# Design review: a minibinder against a Mycobacteriales SRPBCC protein

A phenylalanine lay at the heart of the site, on a helical surface it shared with a pair of isoleucines and a tyrosine. The target was an SRPBCC family protein from Mycobacteriales, and the binder was a 64-residue minibinder. Every structure and outcome described here was computed, and none was tested by experiment.

Target sequence: MSKVAVSTELPISAEAAWRLAQKPEMFEYVLAPIIRMTGLDLPERLEAGASGTARMWMFGVIPAWKHHMTVVRLEPTEIYTNEHGGLVRVWNHRLTFTPLGDNRCRYTDEIEIEDGWRALGLRQFVTFLFRHRQRRWRTFAGIIAD

Starting binder: MASGLSKETRKELKKKIKKLKKEYGVKSNNNKLNDLLFEALVARPDLSVEEIVEKQKEFMEVIK

Modelled complex:
Amino acid sequence: MSKVAVSTELPISAEAAWRLAQKPEMFEYVLAPIIRMTGLDLPERLEAGASGTARMWMFGVIPAWKHHMTVVRLEPTEIYTNEHGGLVRVWNHRLTFTPLGDNRCRYTDEIEIEDGWRALGLRQFVTFLFRHRQRRWRTFAGIIAD
Amino acid sequence: MASGLSKETRKELKKKIKKLKKEYGVKSNNNKLNDLLFEALVARPDLSVEEIVEKQKEFMEVIK
């Protein structure tokens, strides 16, 4: 298992970020253009135990793969999922939102990947991907903030 | 927030957003993302319609 952790600060409350993180449109936006997600079939209202699939497209390098995800925990300020598909056999993703005052939070992505020592390049790509995601998060949150 | 709204309230919100887009000539090449942005902005009672449209235009320019 390789572990990646990246954090950023957002100019919105932890609760607002937590609710926004559950929107499928947000998933697609933060991954673009590196990964395009299509056909997501998660329930409109998420709860622990919810599961679904989506097709993932990476810059035309890897043809669409079927990505599977299960919401393991959905608690105020935390989302935890188990995922798999494509080149990744195990993908555990924890999002946490820590209040930093009334209208600010720290957003942390923790990702565990089953790859062992062969995962060095994958770890660096995942780090890049999630830094990209957090950059897009900051852009969206900055626009909707006061 | 938007995730806690009833089906009727969410439908009314989407209808309001649709009217807003028509009235102010809002253009987007990503309607789902645009609607997500409007849902977040319309939920803020302190913003005028003009401010919401301005923020939408700013966002679309920044992500281009």

In the starting model, the binder's second helix laid L33, L36 and L37 against target F140, with A40 and L41 on target I144. Its third helix brought K55, E58 and F59 onto target I143, while R44, in the intervening loop, hydrogen-bonded to the target backbone. Each round applied substitutions to the working design, the best sequence up to that point.

## The second helix and the loop beyond it

Round 1 made A2→Q and K32→N, and left the working design the better predicted binder. Binder position 2 had no lasting contact in either form, and the asparagine at 32 rested against target E25 as the lysine had. Removing a positive charge beside that glutamate may have been the cost, though the substitutions were not tested separately.

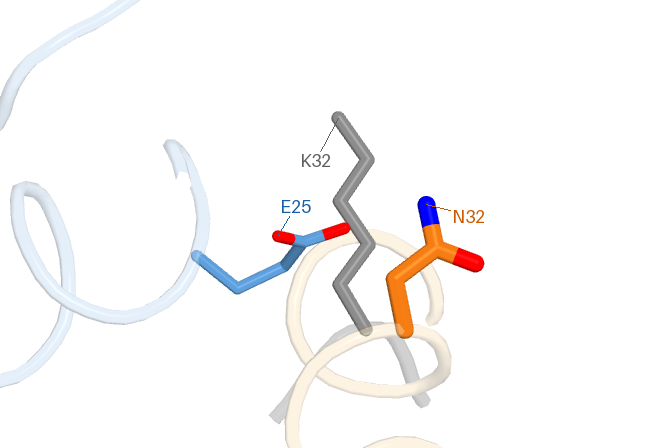
Binder K32→N beside target E25, with the old side chain in gray, the new one in orange and the target's residues in blue. The close-ups each come from a single predicted structure, whose polar contacts are dashed; some don't hold up in repeat predictions, and the text doesn't count them.

In round 2, with L33→F and E39→S, the predicted grip on the target loosened greatly. Binder L33 had bridged target Y29 and F140, whereas the phenylalanine lay against target E28 and Y29 in a shifted pose. Binder E39 had no regular partner, and the serine only grazed target K23. The larger ring may have displaced the helix, but an effect of the serine could not be excluded.

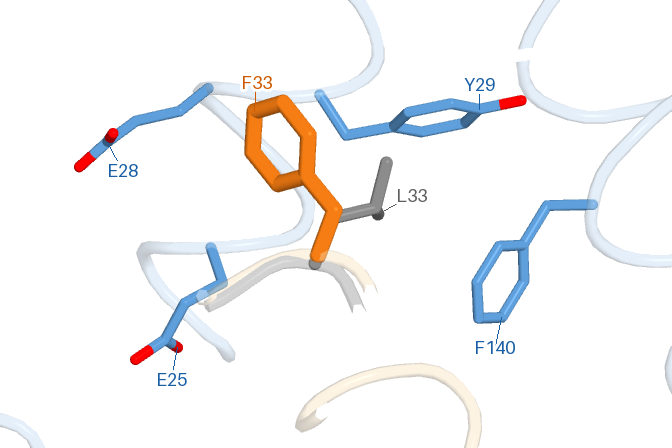
Binder L33→F with target E25, E28, Y29 and F140.

Round 3 combined L37→P, R44→K and K55→Y, which, per the model, probably lowered affinity sharply. Binder L37 had covered target F140, I143 and I144. Binder R44 had hydrogen-bonded to the backbone of target I144 and A145, and binder K55 to that of target I143. The variant could not be placed reliably. Proline tends to disrupt a helix, and the other substitutions altered hydrogen-bond donors, so any of them could have contributed.

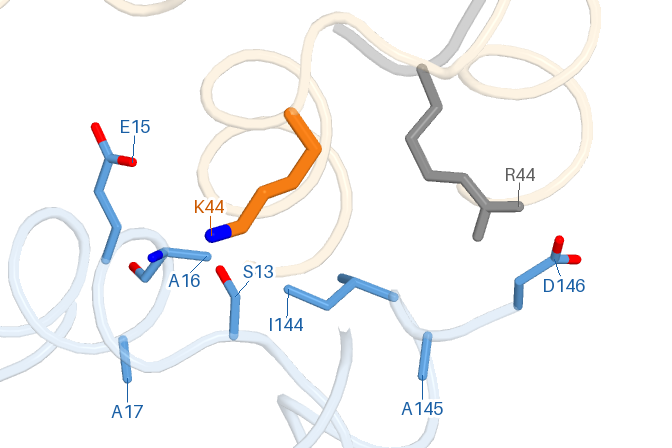
Binder R44→K near target I144, A145 and D146, with the variant laid onto the earlier pose.

Predicted binding after round 4, E39→F and E58→D, was much weaker. Binder E58 had leaned on target I143, E39 had made no sustained contact, and the variant had no dependable pose. Aspartate is shorter than glutamate and less suited to a helix, but the original contacts did little to explain so large a loss.

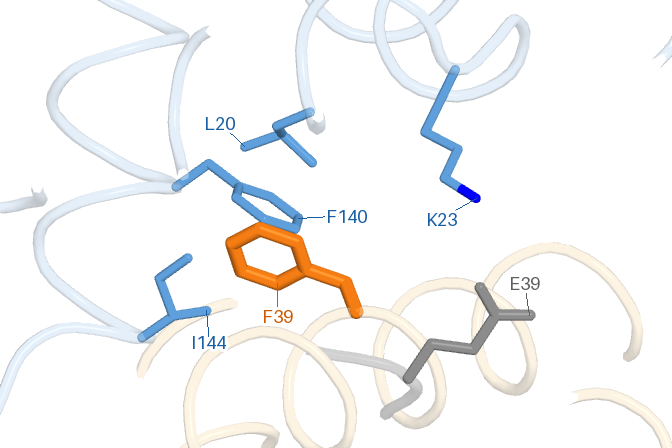
Binder E39→F, overlaid on the earlier pose, with target L20, K23, F140 and I144.

## Around the target's last helix

With L37→N and L41→R in round 5, the working design remained by far the better predicted binder. Both binder leucines had touched target I144, and L37 had also reached target F140 and I143. No trustworthy arrangement emerged for the variant. An amide and a charged group probably made poor partners for this nonpolar patch, since burying either costs its interactions with water.

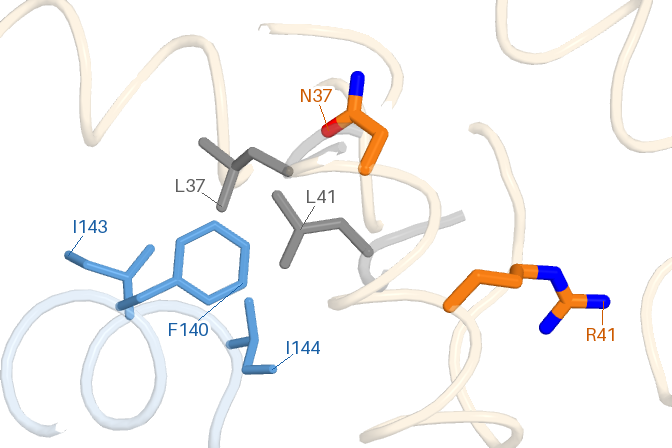
Binder L37→N and L41→R, superimposed on the earlier pose, with target F140, I143 and I144.

Round 6 paired A2→Y with R44→K, and the modelled grip slackened severely. Binder A2 had no settled contact, whereas R44 had bonded to the backbone of target I144 and A145. The variant's placement was uncertain. Lysine keeps the charge but lacks arginine's reach and its flat array of hydrogen-bond donors, making it the likelier cause, although it was never tried alone.

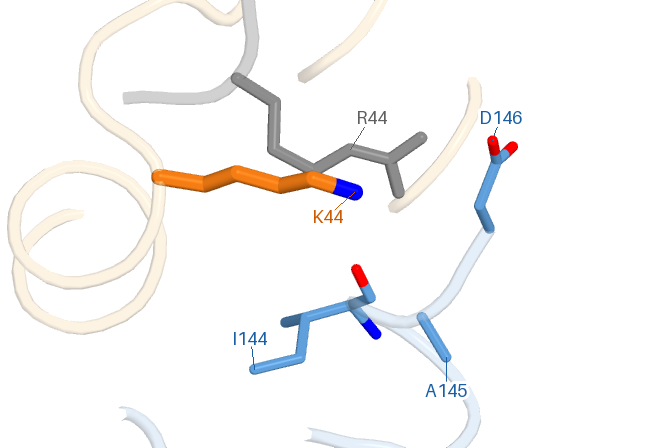
Binder R44→K, set on the earlier pose, beside target I144, A145 and D146.

Round 7 introduced L36→Y and F59→H, which the model suggested cut affinity heavily. Binder L36 had sat against target L20, K23 and F140, and binder F59 had spanned target Y29, F140 and I143. The variant had no reliable pose. Tyrosine may have been too bulky for the leucine's space, and histidine too polar to replace the phenyl ring.

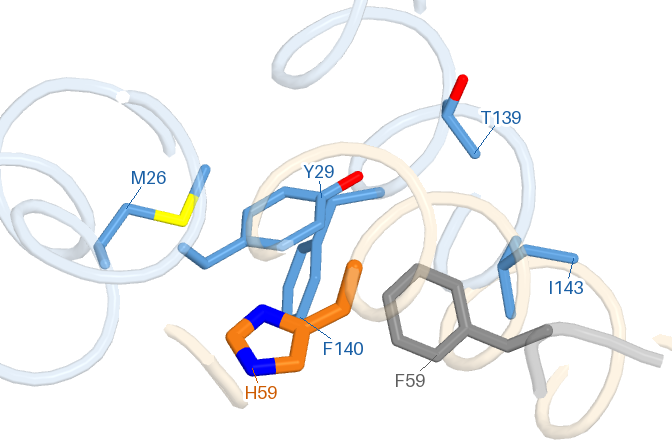
Binder F59→H, laid onto the earlier pose, among target M26, Y29, T139, F140 and I143.

After L33→W and K55→A in round 8, computed binding was far weaker. Binder L33 had fitted against target Y29 and F140, and binder K55 had both touched target I143 and bonded to its backbone. The new complex was too uncertain to read. Alanine's side chain cannot make that bond, and tryptophan may have crowded the interface.

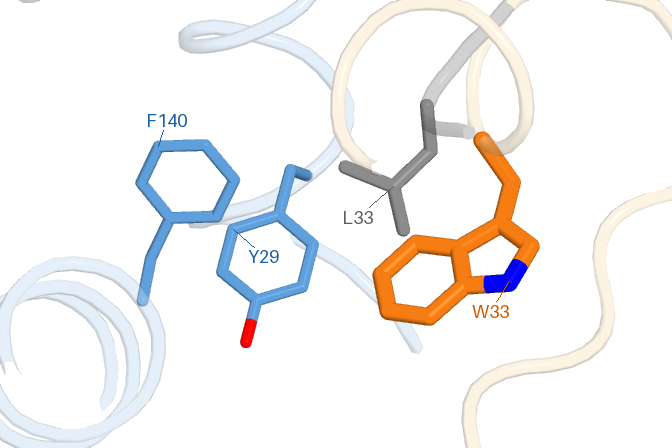
Binder L33→W with target Y29 and F140.

Round 9 tried A40→G and D46→F, and the working design was expected to bind much better than the result. Binder A40 had rested on target I144, while binder D46 lay in the loop without a steady partner. The variant found no convincing position. Glycine removed a packing methyl group and may have destabilized the helix, while phenylalanine may have disturbed the loop.

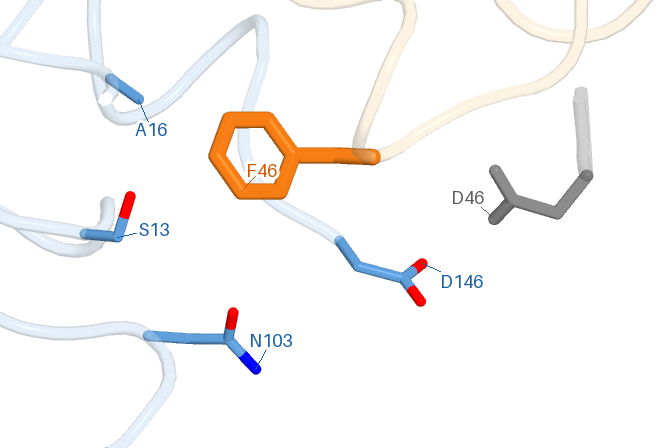
Binder D46→F, overlaid on the earlier pose, with target S13, A16, N103 and D146.

## The centre of the hydrophobic patch

Round 10 brought K16→E, N34→S and L37→M, and the predicted grip tightened. The methionine met target F140, I143 and I144, just as the leucine had. Binder positions 16 and 34 made no persistent contact before or after, and binder L36 lost its contact with target L20. A flexible, unbranched side chain may have fitted the patch better, but effects within the binder from the other substitutions were also possible. All three entered the working design.

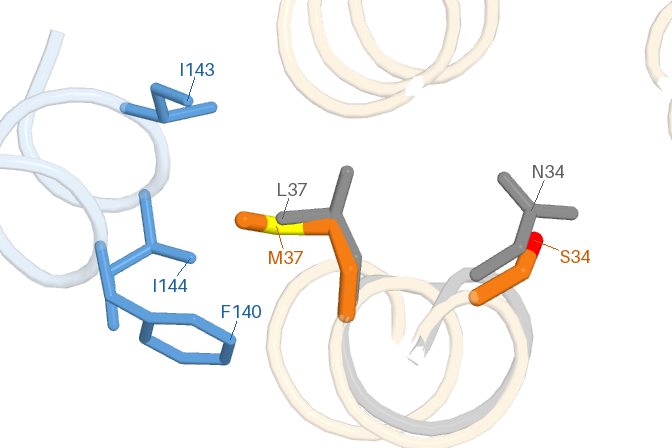
Binder L37→M and N34→S with target F140, I143 and I144.

In round 11, L36→Y, K55→M and E58→R probably reduced affinity steeply, according to the model. Binder L36 had by then been nestled among target K23, E25, M26 and F140. Binder K55 had bonded to the backbone of target I143 and D146, and binder E58 had touched target I143. The variant could not be positioned with confidence. Tyrosine again added bulk, methionine offered no side-chain donor, and arginine reversed a charge, so the cause stayed unresolved.

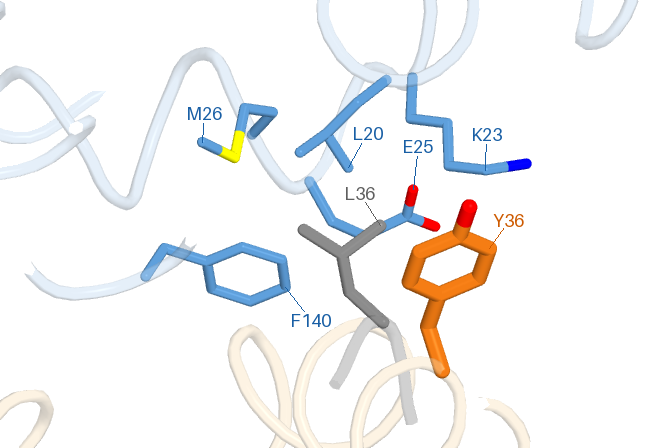
Binder L36→Y among target L20, K23, E25, M26 and F140.

## The charged rim

Binding after round 12, K32→R and V49→Q, was predicted to be stronger. Where the lysine had simply rested on target E25, the arginine formed a salt bridge with target E28. Binder L33 also moved its packing from target E25 to E28, while position 49 had no stable contact in either form. The new charge pair was the most plausible source of the gain, and both substitutions were carried forward.

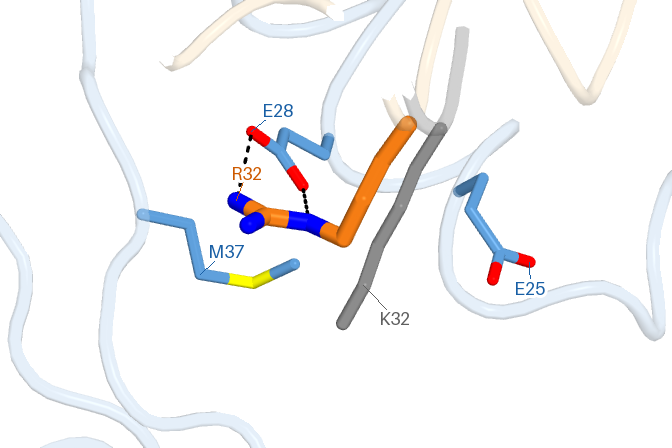
Binder K32→R with the target's E25, E28 and M37.

Once M1→S and N29→R were made in round 13, the working design was outperformed in predicted binding. Binder position 1 stayed clear of lasting contact. Binder N29 had brushed target E28 and R36, and the arginine sat close to target R36, a like charge that would normally repel it. The contacts did not explain the improvement. Both substitutions joined the working design.

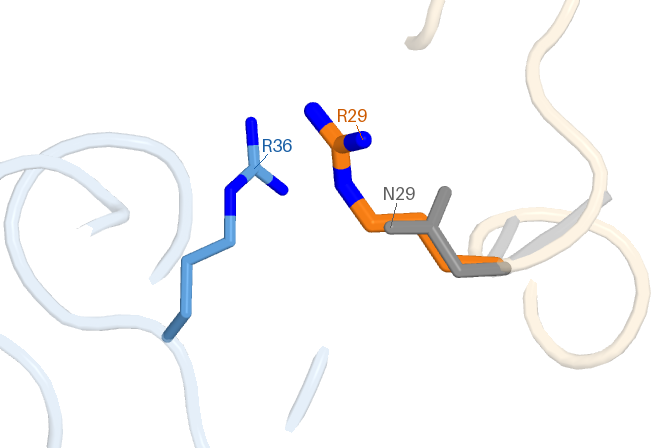
Binder N29→R beside target R36.

## The surface around target Y29 and M26

With L33→Y and I63→W in round 14, the computed grip loosened drastically. The tyrosine kept the leucine's contacts with target E28 and Y29, but the tryptophan lost the hold that binder I63 had on target Y29. That pointed toward the end of the third helix, although the tyrosine's size or hydroxyl group could also have carried a cost.

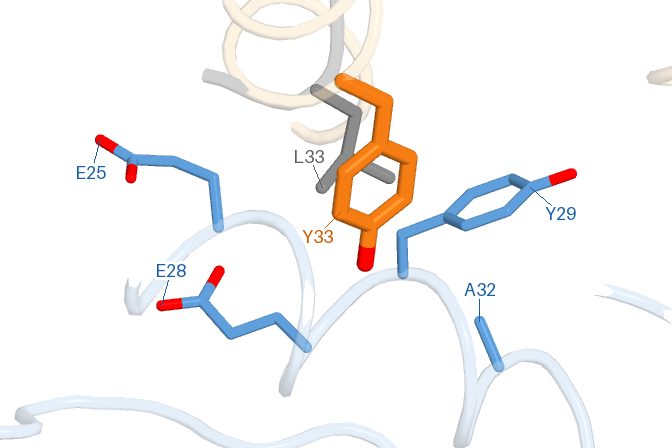
Binder L33→Y with target E25, E28, Y29 and A32.

Round 15 made L36→V and K55→Q, which, per the model, probably lowered affinity. The valine still touched target K23 and E25 but no longer reached M26 or F140. The glutamine preserved the hydrogen bonds to the backbone of target I143 and D146, though its packing moved from the former to the latter. Elsewhere, binder R32 lost its salt bridge to target E28, binder L33 slipped from target E28 to E25, and binder A40 left target F140. Binder E58 also came near the like charge of target D146. Valine may have been too short to keep the helix seated, though the lost lysine charge could also have mattered.

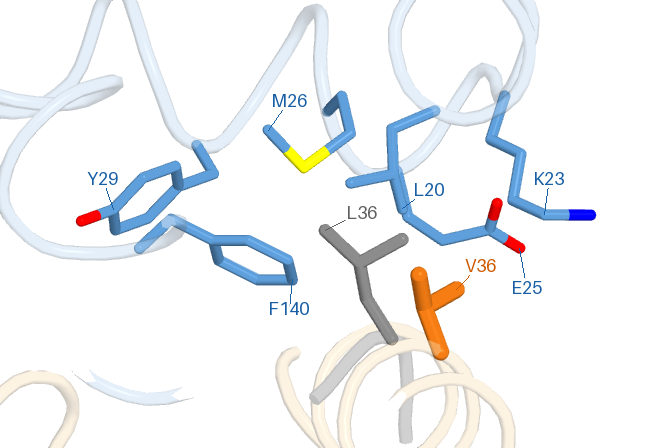
Binder L36→V among target K23, E25, M26, Y29 and F140.

After R32→P and L33→F in round 16, predicted binding was about the same. Binder R32 had been forming salt bridges with target E25 and E28, whereas the proline scarcely reached E25. The phenylalanine kept target E28 and Y29 and added target A32. Target R36 also gained packing from binder R29 and a hydrogen bond from binder N30. These additions may have offset the lost charge pairs, and the ring was evidently tolerable in this setting. The working design was left unchanged.

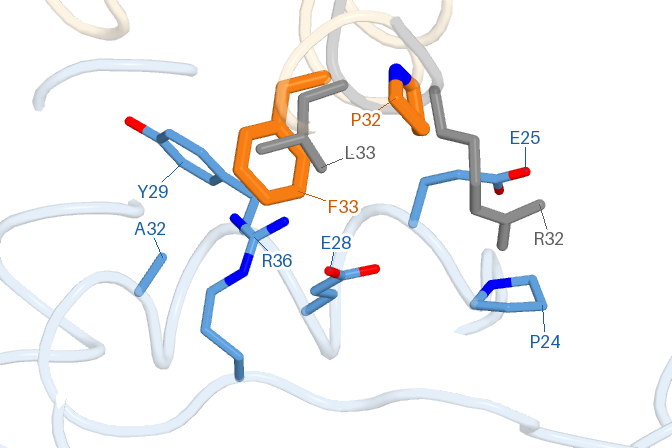
Binder L33→F and R32→P with target E25, E28, Y29, A32 and R36.

When L36→N, A40→V and R44→A were applied in round 17, the working design stayed far ahead as a predicted binder. Binder L36 had contacted target K23, E25, M26 and F140, binder A40 had fitted against target F140 and I144, and binder R44 had held the target backbone. No credible pose was obtained. Added polarity at 36, crowding at 40 and missing hydrogen bonds at 44 were all plausible causes.

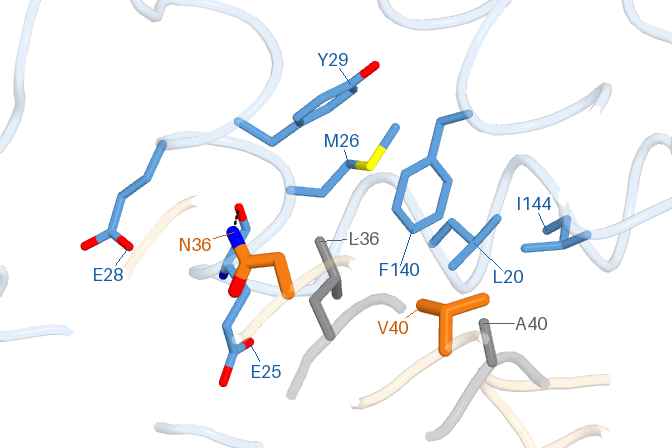
Binder L36→N and A40→V, superimposed on the earlier pose, near target E25, M26, F140 and I144.

Round 18 paired L33→R with L41→M, and the modelled grip became much looser. The arginine kept the leucine's contact with target Y29, lost target E28 and approached the positive charge of target R136. The methionine gave up the contact binder L41 had made with target I144. Repulsion and lost packing probably outweighed a new hydrogen bond from binder K55 to the backbone of target I144.

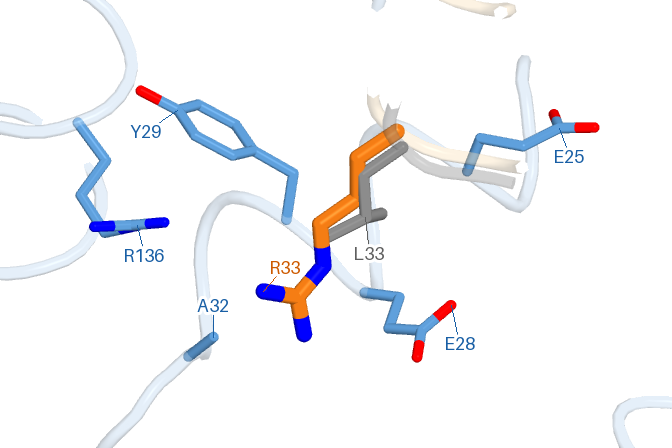
Binder L33→R with target E25, E28, Y29, A32 and R136.

## The interface as a whole

The best design came from round 13 and carried M1→S, K16→E, N29→R, K32→R, N34→S, L37→M and V49→Q. It was predicted to bind far better than the starting binder, with a confidently modelled interface.

Final binder: SASGLSKETRKELKKEIKKLKKEYGVKSRNNRLSDLMFEALVARPDLSQEEIVEKQKEFMEVIK

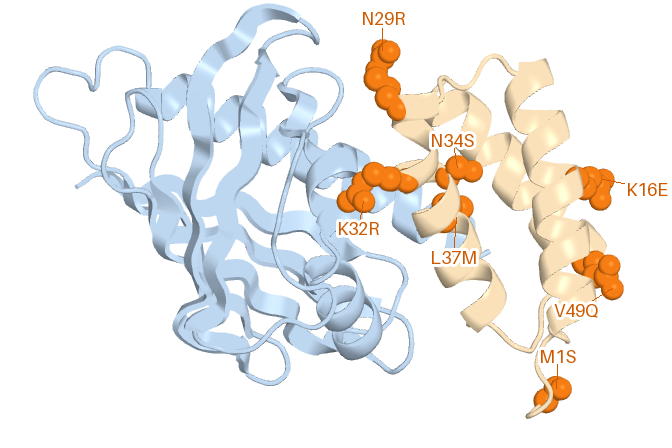
The whole final complex, with the target in pale blue, the binder in pale orange and the side chains that differ from the start as orange spheres.

Because every round combined substitutions, the preferences at individual positions remained inferences. The predictions favored close-fitting nonpolar cover over target Y29, F140, I143 and I144. On the binder this meant leucine at 33, 36 and 41, methionine or leucine at 37, a small alanine at 40, phenylalanine at 59 and isoleucine at 63. Around that core, they favored long, positively charged hydrogen-bond donors: binder R44 and K55 for the backbone at the end of the target's last helix, and binder R32 for target E25 and E28.

The predictions went against variants that put polar residues at binder positions 36, 37, 41 or 59, changed the size of 36, 40 or 63, placed proline or glycine in the middle of the second helix, or brought a positive charge near target R136. Variants replacing binder E39 or E58 also fared badly, for less clear reasons. Aromatic residues at binder position 33 depended on context: phenylalanine was tolerated alongside proline at 32, but no variant with a ring there was predicted to improve on leucine.